# Designing an antibody Fv against a DUF3368 protein

The target is a DUF3368 domain-containing protein from Lachnospiraceae.

Target sequence: MIVVSDTTPLISLLKIKRVDLLKELFGEVLIPQAVFDELTSDKRFQVEADQICQKEFIFVKRVNVPESVNILKRATGLDQGESEAIVLTDELKADILLMDEARGRNVSAQMGLSIMGTIGK

Starting binder, with VH and VL each numbered sequentially: VH: QVQLVQSGAEVKKPGASVKVSCKAFGYTFTESFLHWVRQAPGQGLEWVGWIALNVGKAKYAQKFQGRVTMTRDTSISTAYMELSRLRSDDTAVYYCARPPEGGPLPTLAVWGQGTMVTVSS VL: DIQMTQSPSSVSASVGDRVTIACRASQDISSSLNWYQQRPGKAPQLLIYAADKLESGVPSRFSGSGSGTDFTLTINSLQPEDFATYYCQQFKGWPWTFGGGTKLEIK

Here is the predicted structure of the unmutated complex.
């Protein structure tokens, strides 16, 4: 199973110390480079960033076609992390995209991607 | 092919400082963490700390807090570890190491060749 | 700090033997454990990550098992190139810590 995550679902689980549920449910979870950069550079997420670098089931991947990300950002107004998550999900033919943000979920649905939100959504 | 190449051996007197460099080849430098691990002659391995290469934020083992500084220069793909107020028990080989590209974050799969630091009167 | 205890400190065995090396954590670390091989004069090399996952390029004669506090590295059909020191390392908590090492000597 190939699962891609955006920042918000990951942070939500890290804050309640239940991120290991992702390993139990999906085995491995991929995050785009922009999600990794956001987690490691934002002072608000220092504790969460420390947890991420200890999770063997979380993998950082680059999008193959960066131009697709730029086009998506301009067309939709989504941020870099959301746009990379959507493009990476499409490039890898991933089974699930974890995304909580409503506009990102809507764009993903219109692209035919399978979406899941945090905790049962 | 990912490679880490370290600076040459150093001989220092007690009370001095040493700065070891670790230059990366064959990957995007800022997409990972870099760890420093040391090994005293005939002894085991000891984790010194790590640096998030994208932002330059570092964390150190408590034992080294206040004496070690980890930095990087992204323009030349090089990380540094500086250890001050050297003592004879700081005599060791100092390694830089990192996770594999695209692989599990909490691993040390790529290692530099090591830098011998000798502290003697 | 999470302390890692390895046993034995050294072991001597013949080519073709099956060797096991133990590692015990001072607290529950789930599967957050790596194994490294260090040949004399060389940097360590990752063998096993997350207790039982074989790193790319590592021979299948190496395997890891365990969870919680007790972990084992197994080498089946020992080869001459397996002469080295083996270290376990936990990544459950900061700081990361290593076991004291097990030196494997080949007769």
């Amino acid at each position: 199973m190939i699962v891609v995550s955006d920042t918000t679902p990951l942070i939500s689980l890290l804050k309640i110390k239940r991120v290991d549920l992702l390993k139990e449910l999906f085995g491995e979870v991929l995050i785009p480079q922009a999600v990794f950069d956001e987690l490691t550079s934002d002072k608000r997420f220092q504790v969460e960033a420390d947890q991420i670098c200890q999770k063997e089931f979380i993998f950082v991947k680059r999008v193959n076609v960066p131009e697709s990300v730029n086009i998506l950002k301009r067309a939709t107004g989504l941020d870099q992390g959301e746009s990379e998550a959507i493009v990476l999900t499409d490039e890898l033919k991933a089974d699930i995209l974890l995304m909580d943000e409503a506009r990102g979920r809507n764009v993903s649905a219109q692209m035919g991607l399978s979406i899941m939100g945090t905790i049962g959504k | 092919q990912v490679q880490l190449v370290q600076s040459g051996a150093e001989v220092k007197k007690p009370g001095a400082s040493v700065k070891v460099s670790c230059k990366a080849f064959g990957y995007t430098f800022t997409e990972s963490f870099l760890h420093w691990v040391r090994q005293a002659p005939g002894q085991g391995l000891e984790w010194v700390g790590w640096i998030a290469l994208n932002v330059g934020k570092a964390k150190y083992a408590q034992k080294f807090q206040g004496r070690v500084t980890m930095t990087r220069d992204t323009s030349i793909s090089t990380a540094y570890m500086e250890l001050s107020r050297l003592r004879s028990d700081d005599t060791a080989v100092y390694y830089c190491a990192r996770p594999p590209e695209g692989g599990p974050l909490p691993t040390l799969a790529v290692w530099g060749q090591g830098t011998m630091v000798t502290v003697s009167s | 700090d999470i302390q890692m205890t390895q046993s034995p400190s050294s072991v001597s065995a013949s080519v073709g033997d099956r060797v096991t090396i133990a590692c015990r954590a001072s607290q529950d670390i789930s599967s957050s454990l790596n194994w490294y091989q260090q040949r004399p004069g060389k940097a360590p090399q990752l063998l096993i990550y997350a207790a039982d996952k074989l790193e790319s390029g590592v021979p299948s004669r190496f395997s890891g098992s365990g969870s919680g506090t007790d972990f084992t590295l197994t080498i089946n059909s020992l080869q001459p190139e397996d002469f080295a020191t083996y270290y376990c390392q936990q990544f459950k908590g900061w700081p990361w810590t290593f076991g004291g090492g097990t030196k494997l000597e080949i007769k």

All structures and effects on binding are computed predictions, untested by experiment.

## The VH loops

Problem 1: VH Pro106 rests against target Gln54, Lys55 and Glu56. What does Pro106 to Tyr do?

Solution: The variant is expected to be a much weaker binder, and the start remains the running best. No reliable complex emerges, perhaps because the loop needs proline's compact, rigid ring.

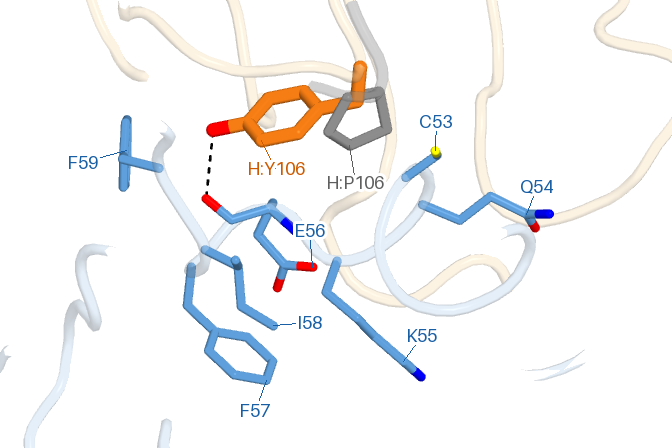
VH Pro106 to Tyr, old side chain gray and new orange, with target Cys53 through Phe59 in blue. Each close-up shows one of several predicted models, with close polar atoms joined by dashes; the description keeps to bonds found in a majority of the models.

Problem 2: VH Val55 packs against target Ser41, and VL Lys92 grazes target Gln54. How do Val55 to Gly and Lys92 to His fare together?

Solution: They come out ahead in the prediction and enter the running best. Both new residues make only light contact, but VH Trp50 gains packing against target Asp50, and VL Trp94 hydrogen-bonds to target Gln54. The loops may settle better, though neither replacement can be credited alone.

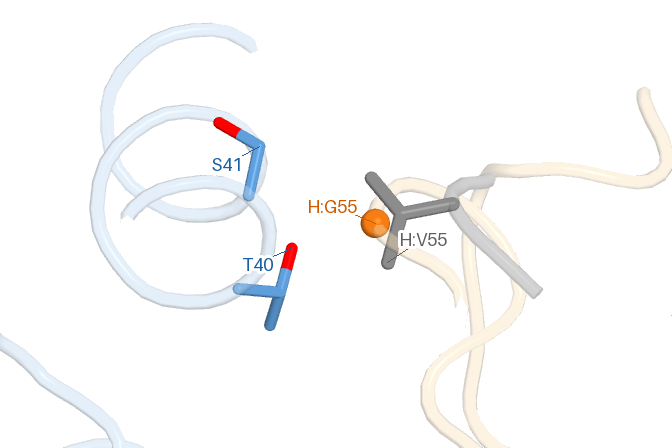
VH Val55 to Gly beside target Thr40 and Ser41.

Problem 3: VH Phe33 contacts target Phe36, Thr40 and Cys53, while VH Gly55 brushes Thr40 and Ser41. What follows from Phe33 to Tyr with Gly55 to Pro?

Solution: The predicted effect is strongly negative, and the binding geometry becomes uncertain. A buried hydroxyl or a constrained turn could be responsible.

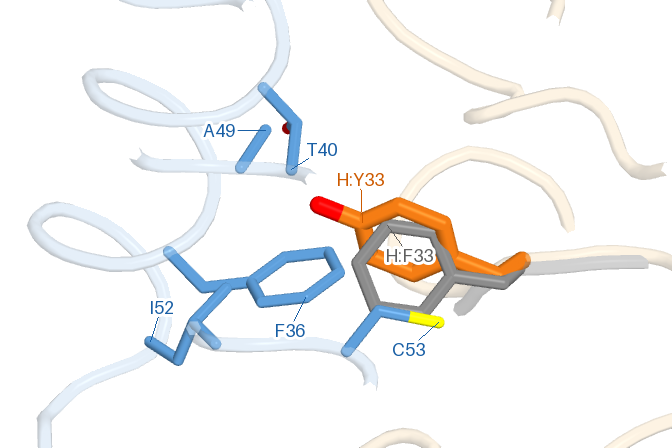
VH Phe33 to Tyr, overlaid on the earlier pose, near target Phe36, Thr40 and Cys53.

Problem 4: VH Ser32 only just reaches target Phe36. What about Ser32 to Leu?

Solution: This variant is superior by the score and becomes the running best. Leucine packs against target Phe36 and Val60, probably covering a hydrophobic patch that serine cannot. VH Gly102 also gains a hydrogen bond between its backbone and that of Val60.

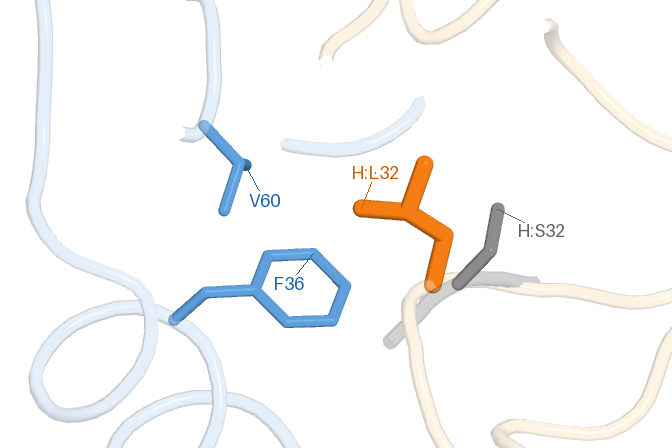
VH Ser32 to Leu with target Phe36 and Val60.

Problem 5: With VH Leu32 lying against target Phe36 and Val60, what does Leu32 to Gly do?

Solution: A weaker binder is expected. Glycine scarcely meets Phe36, and the bond from VH Gly102 to Val60 disappears, again suggesting that hydrophobic bulk helps here.

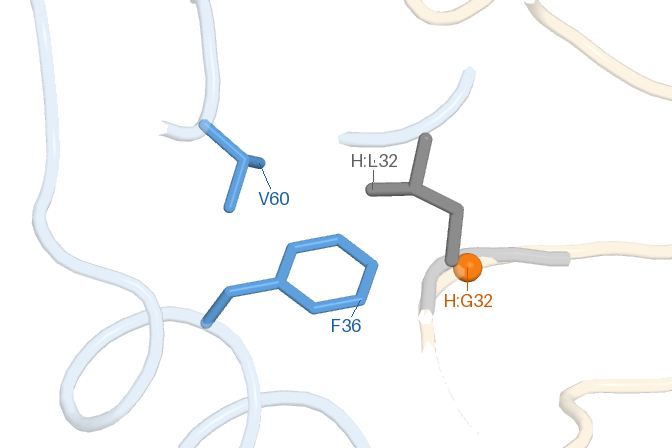
VH Leu32 to Gly with target Phe36 and Val60.

## Around target Gln54

Problem 6: VH Leu105 touches target Ile52 and Cys53, and VH Pro106 touches Gln54 through Glu56. How does Leu105 to Ile with Pro106 to Tyr compare?

Solution: The pair comes out far behind in the prediction, without a dependable placement. The tyrosine does likewise alone, so isoleucine's effect is unknown.

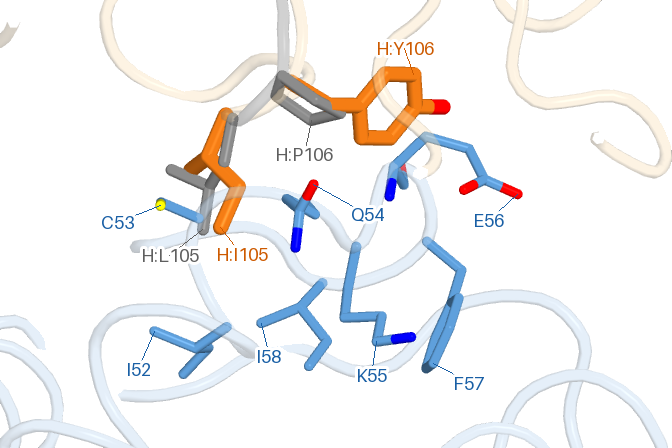
VH Leu105 to Ile and Pro106 to Tyr, overlaid on the earlier pose, along target Ile52 through Ile58.

Problem 7: The backbone of VL Gly93 hydrogen-bonds to target Gln54. What is the effect of Gly93 to Ser?

Solution: The prediction is about level, and the running best keeps glycine. Serine preserves the bond, which needs no side chain.

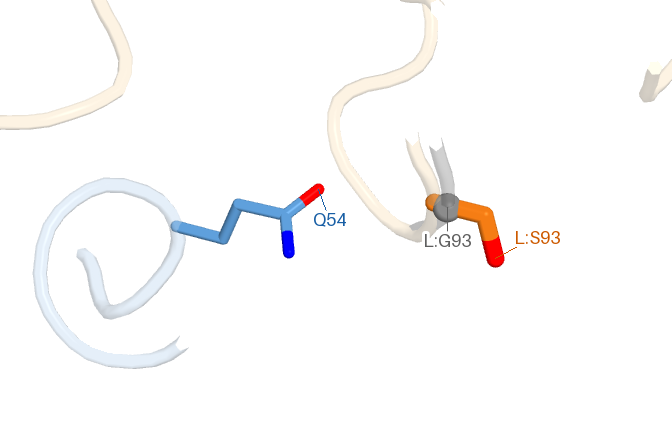
VL Gly93 to Ser beside target Gln54.

## The target helix from Gln33 to Ser41

Problem 8: VH Asn54 hydrogen-bonds to target Asp37 and Thr40. How does Asn54 to His fare?

Solution: It is roughly equal by the score, and asparagine stays. Histidine still packs against Asp37 and bonds to target Ser41 instead, apparently an even trade.

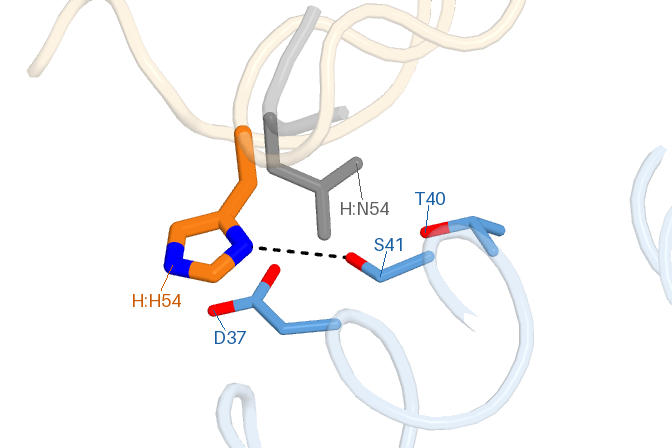
VH Asn54 to His with target Asp37, Thr40 and Ser41.

Problem 9: VH Glu31 touches target Gln33 and forms a salt bridge with target Arg62. What does Glu31 to Gly do?

Solution: The predicted effect is about neutral, and glutamate stays. Glycine's backbone bonds to Gln33, while VH Thr28 meets Arg62, possibly offsetting the lost salt bridge.

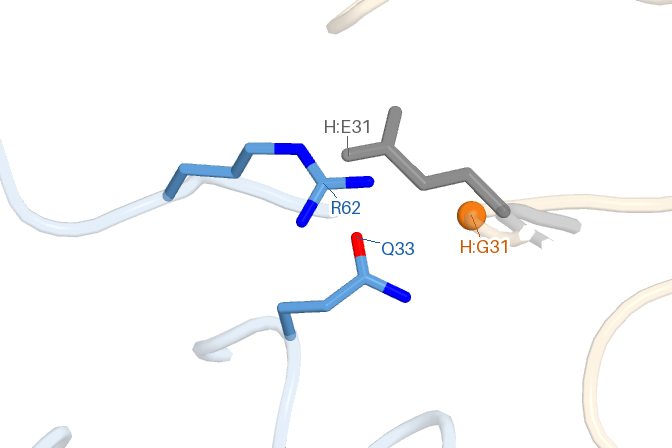
VH Glu31 to Gly with target Gln33 and Arg62.

## CDR-H3 and CDR-H2

Problem 10: VH Gly103 lightly contacts target Phe59. What happens with Gly103 to Val?

Solution: The variant is far inferior by the score and cannot be placed with confidence. The loop may lack room for valine or need a backbone shape that favors glycine.

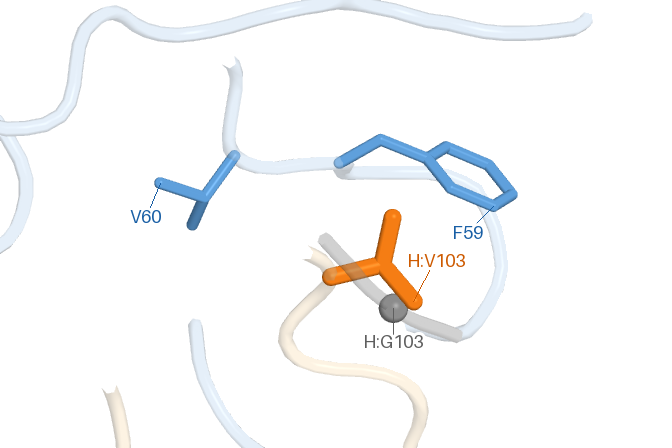
VH Gly103 to Val near target Phe59 and Val60.

Problem 11: VH Lys57 bonds to the backbone of target Ser41 and Asp42 and touches Lys43; VH Pro106 lies on target Gln54 through Glu56. What about Lys57 to Ser with Pro106 to Tyr?

Solution: A much weaker binder is expected, with no trustworthy complex. The tyrosine could explain this alone, so the trial says little about serine.

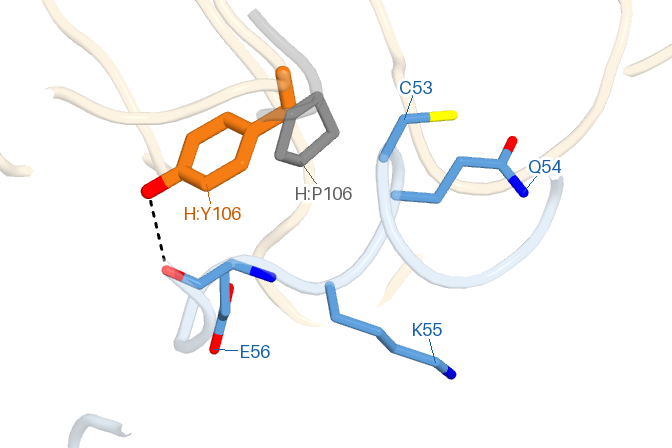
VH Pro106 to Tyr beside target Cys53 through Glu56.

Problem 12: VH Leu105 sits against target Ile52 and Cys53. How does Leu105 to Phe compare?

Solution: It comes out behind in the prediction. The ring additionally reaches target Phe36, Ile58 and Val60, but VH Leu32 loses Phe36 and Val60. The two side chains seem to compete for one patch.

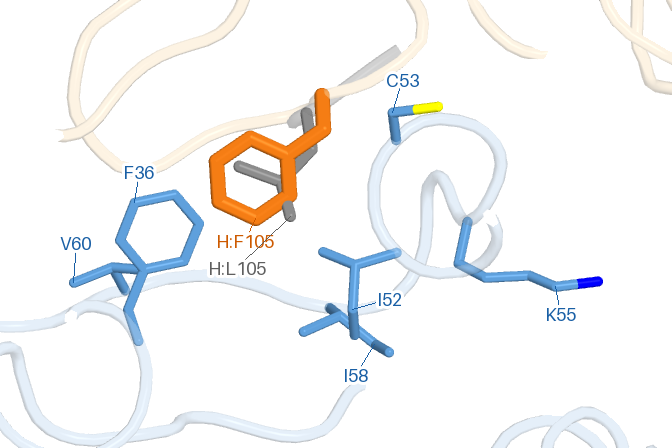
VH Leu105 to Phe among target Phe36, Ile52, Cys53, Ile58 and Val60.

Problem 13: What does Gly103 to Phe do in VH, where the glycine skims target Phe59?

Solution: The predicted effect is strongly negative, leaving the pose unresolved. An aromatic ring appears no easier to accommodate than valine.

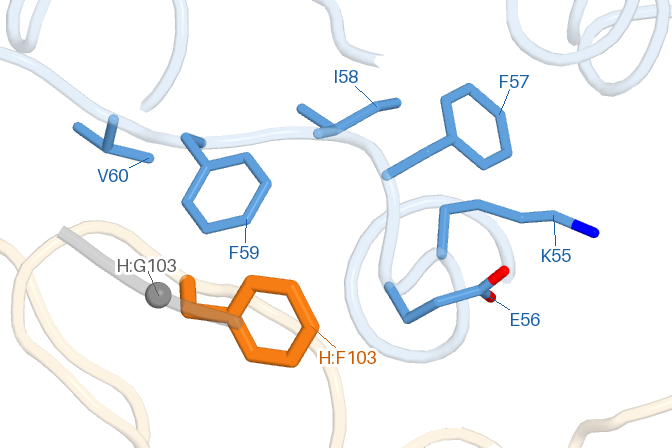
VH Gly103 to Phe, overlaid on the earlier pose, along target Lys55 through Val60.

Problem 14: VH Trp50 leans on target Cys53, and VH Lys57 contacts target Ser41 through Lys43. How do Trp50 to Arg and Lys57 to His fare?

Solution: Together they are far inferior by the score. Arginine forms a salt bridge with target Asp50, and histidine touches target Lys43 and Gln46. Losing tryptophan's broad surface may outweigh these contacts, but neither replacement is tested alone.

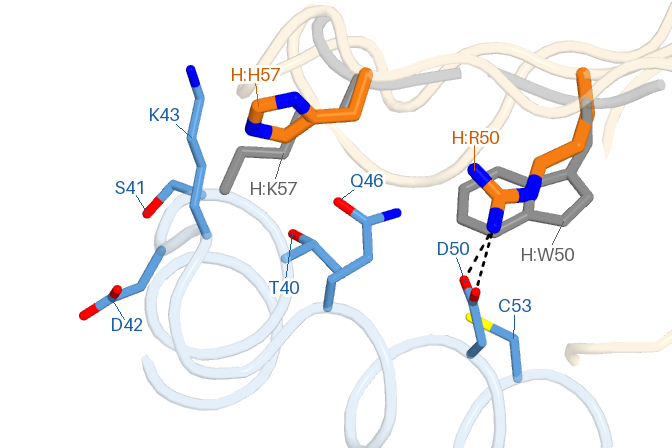
VH Trp50 to Arg and Lys57 to His with target Lys43, Gln46, Asp50 and Cys53.

Problem 15: VH Gly102 and target Val60 share a backbone hydrogen bond. What follows from Gly102 to Trp?

Solution: The variant falls far behind in the prediction. Tryptophan lies against target Lys61 and Arg62 without that bond, suggesting that its bulk holds the backbones apart.

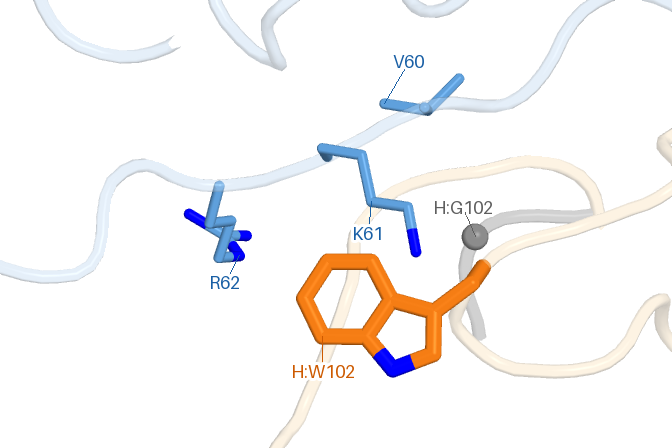
VH Gly102 to Trp with target Val60, Lys61 and Arg62.

Problem 16: VH Gly103 has only a glancing contact with target Phe59. What about Gly103 to Thr?

Solution: It is expected to be a far weaker binder, with no credible placement. Polar, aliphatic and aromatic replacements fare alike, pointing to a need for glycine's size or flexibility.

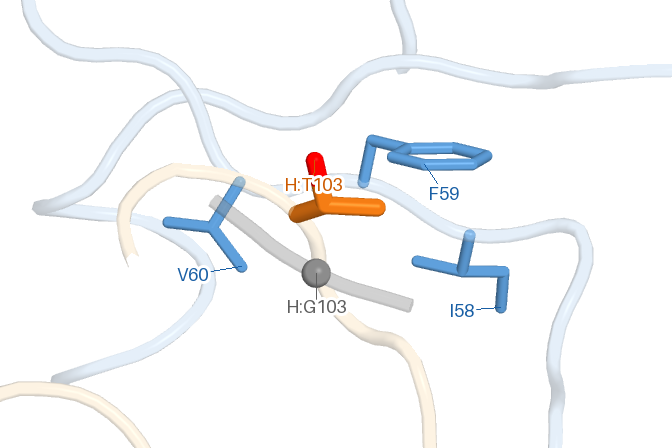
VH Gly103 to Thr, overlaid on the earlier pose, near target Ile58, Phe59 and Val60.

Problem 17: VH Lys57 bonds to the target backbone at Ser41 and Asp42 and rests on Lys43. What does Lys57 to Thr do?

Solution: The predicted effect is positive, giving a new running best. Threonine packs against target Thr40 and hydrogen-bonds to its backbone through both main chain and hydroxyl. VH Ala52 also meets Thr40, and VH Trp50 reaches target Ala49, so the shorter side chain probably lets the loop sit closer.

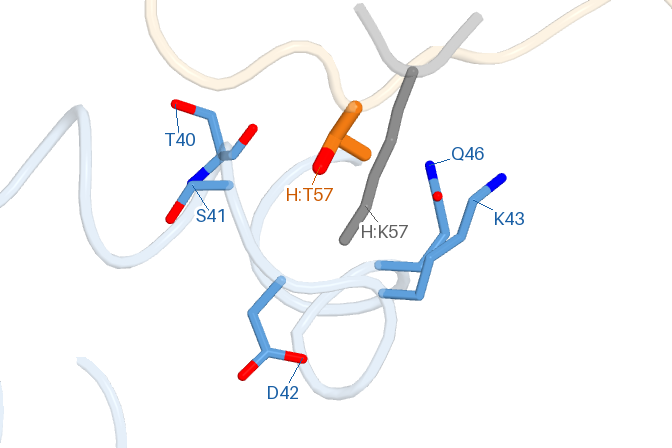
VH Lys57 to Thr with target Thr40 through Lys43 and Gln46.

## The whole interface

The best design overall carries VH Ser32 to Leu, Val55 to Gly and Lys57 to Thr, plus VL Lys92 to His. Its interface is confidently modeled, and it is expected to be a much stronger binder than the start.

Final sequence: VH: QVQLVQSGAEVKKPGASVKVSCKAFGYTFTELFLHWVRQAPGQGLEWVGWIALNGGTAKYAQKFQGRVTMTRDTSISTAYMELSRLRSDDTAVYYCARPPEGGPLPTLAVWGQGTMVTVSS VL: DIQMTQSPSSVSASVGDRVTIACRASQDISSSLNWYQQRPGKAPQLLIYAADKLESGVPSRFSGSGSGTDFTLTINSLQPEDFATYYCQQFHGWPWTFGGGTKLEIK

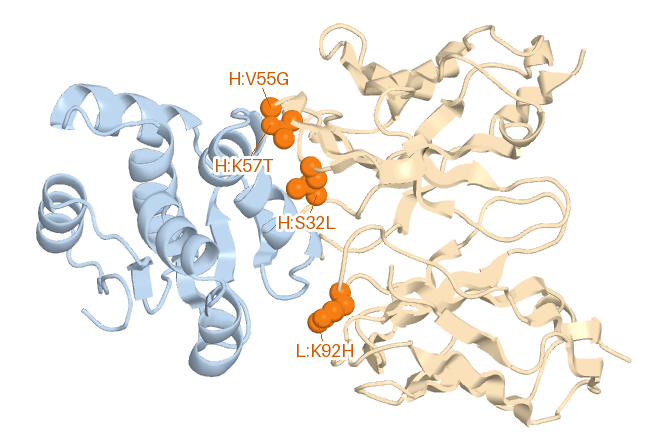
The final complex, target pale blue and binder pale orange, with side chains that differ from the start as orange spheres.

The predictions favor fitted hydrophobic cover over target Phe36, Ile52, Cys53 and Val60, supplied by leucines at VH 32 and 105 and aromatic rings at VH 33 and 50. They also favor a short hydrogen-bonding threonine at VH 57, facing target Thr40, and a CDR-H3 that keeps Gly102, Gly103 and Pro106. VL Phe91, His92, Trp94 and Trp96 surround target Gln54, and VH Lys59 pairs with target Asp50, though no trial isolates their contributions.

VH 31, VH 54 and VL 93 each tolerate the replacement tried. The predictions disfavor stripping the side chain from VH 32, adding one at VH 102 or 103, and putting aromatic bulk at VH 105 or 106.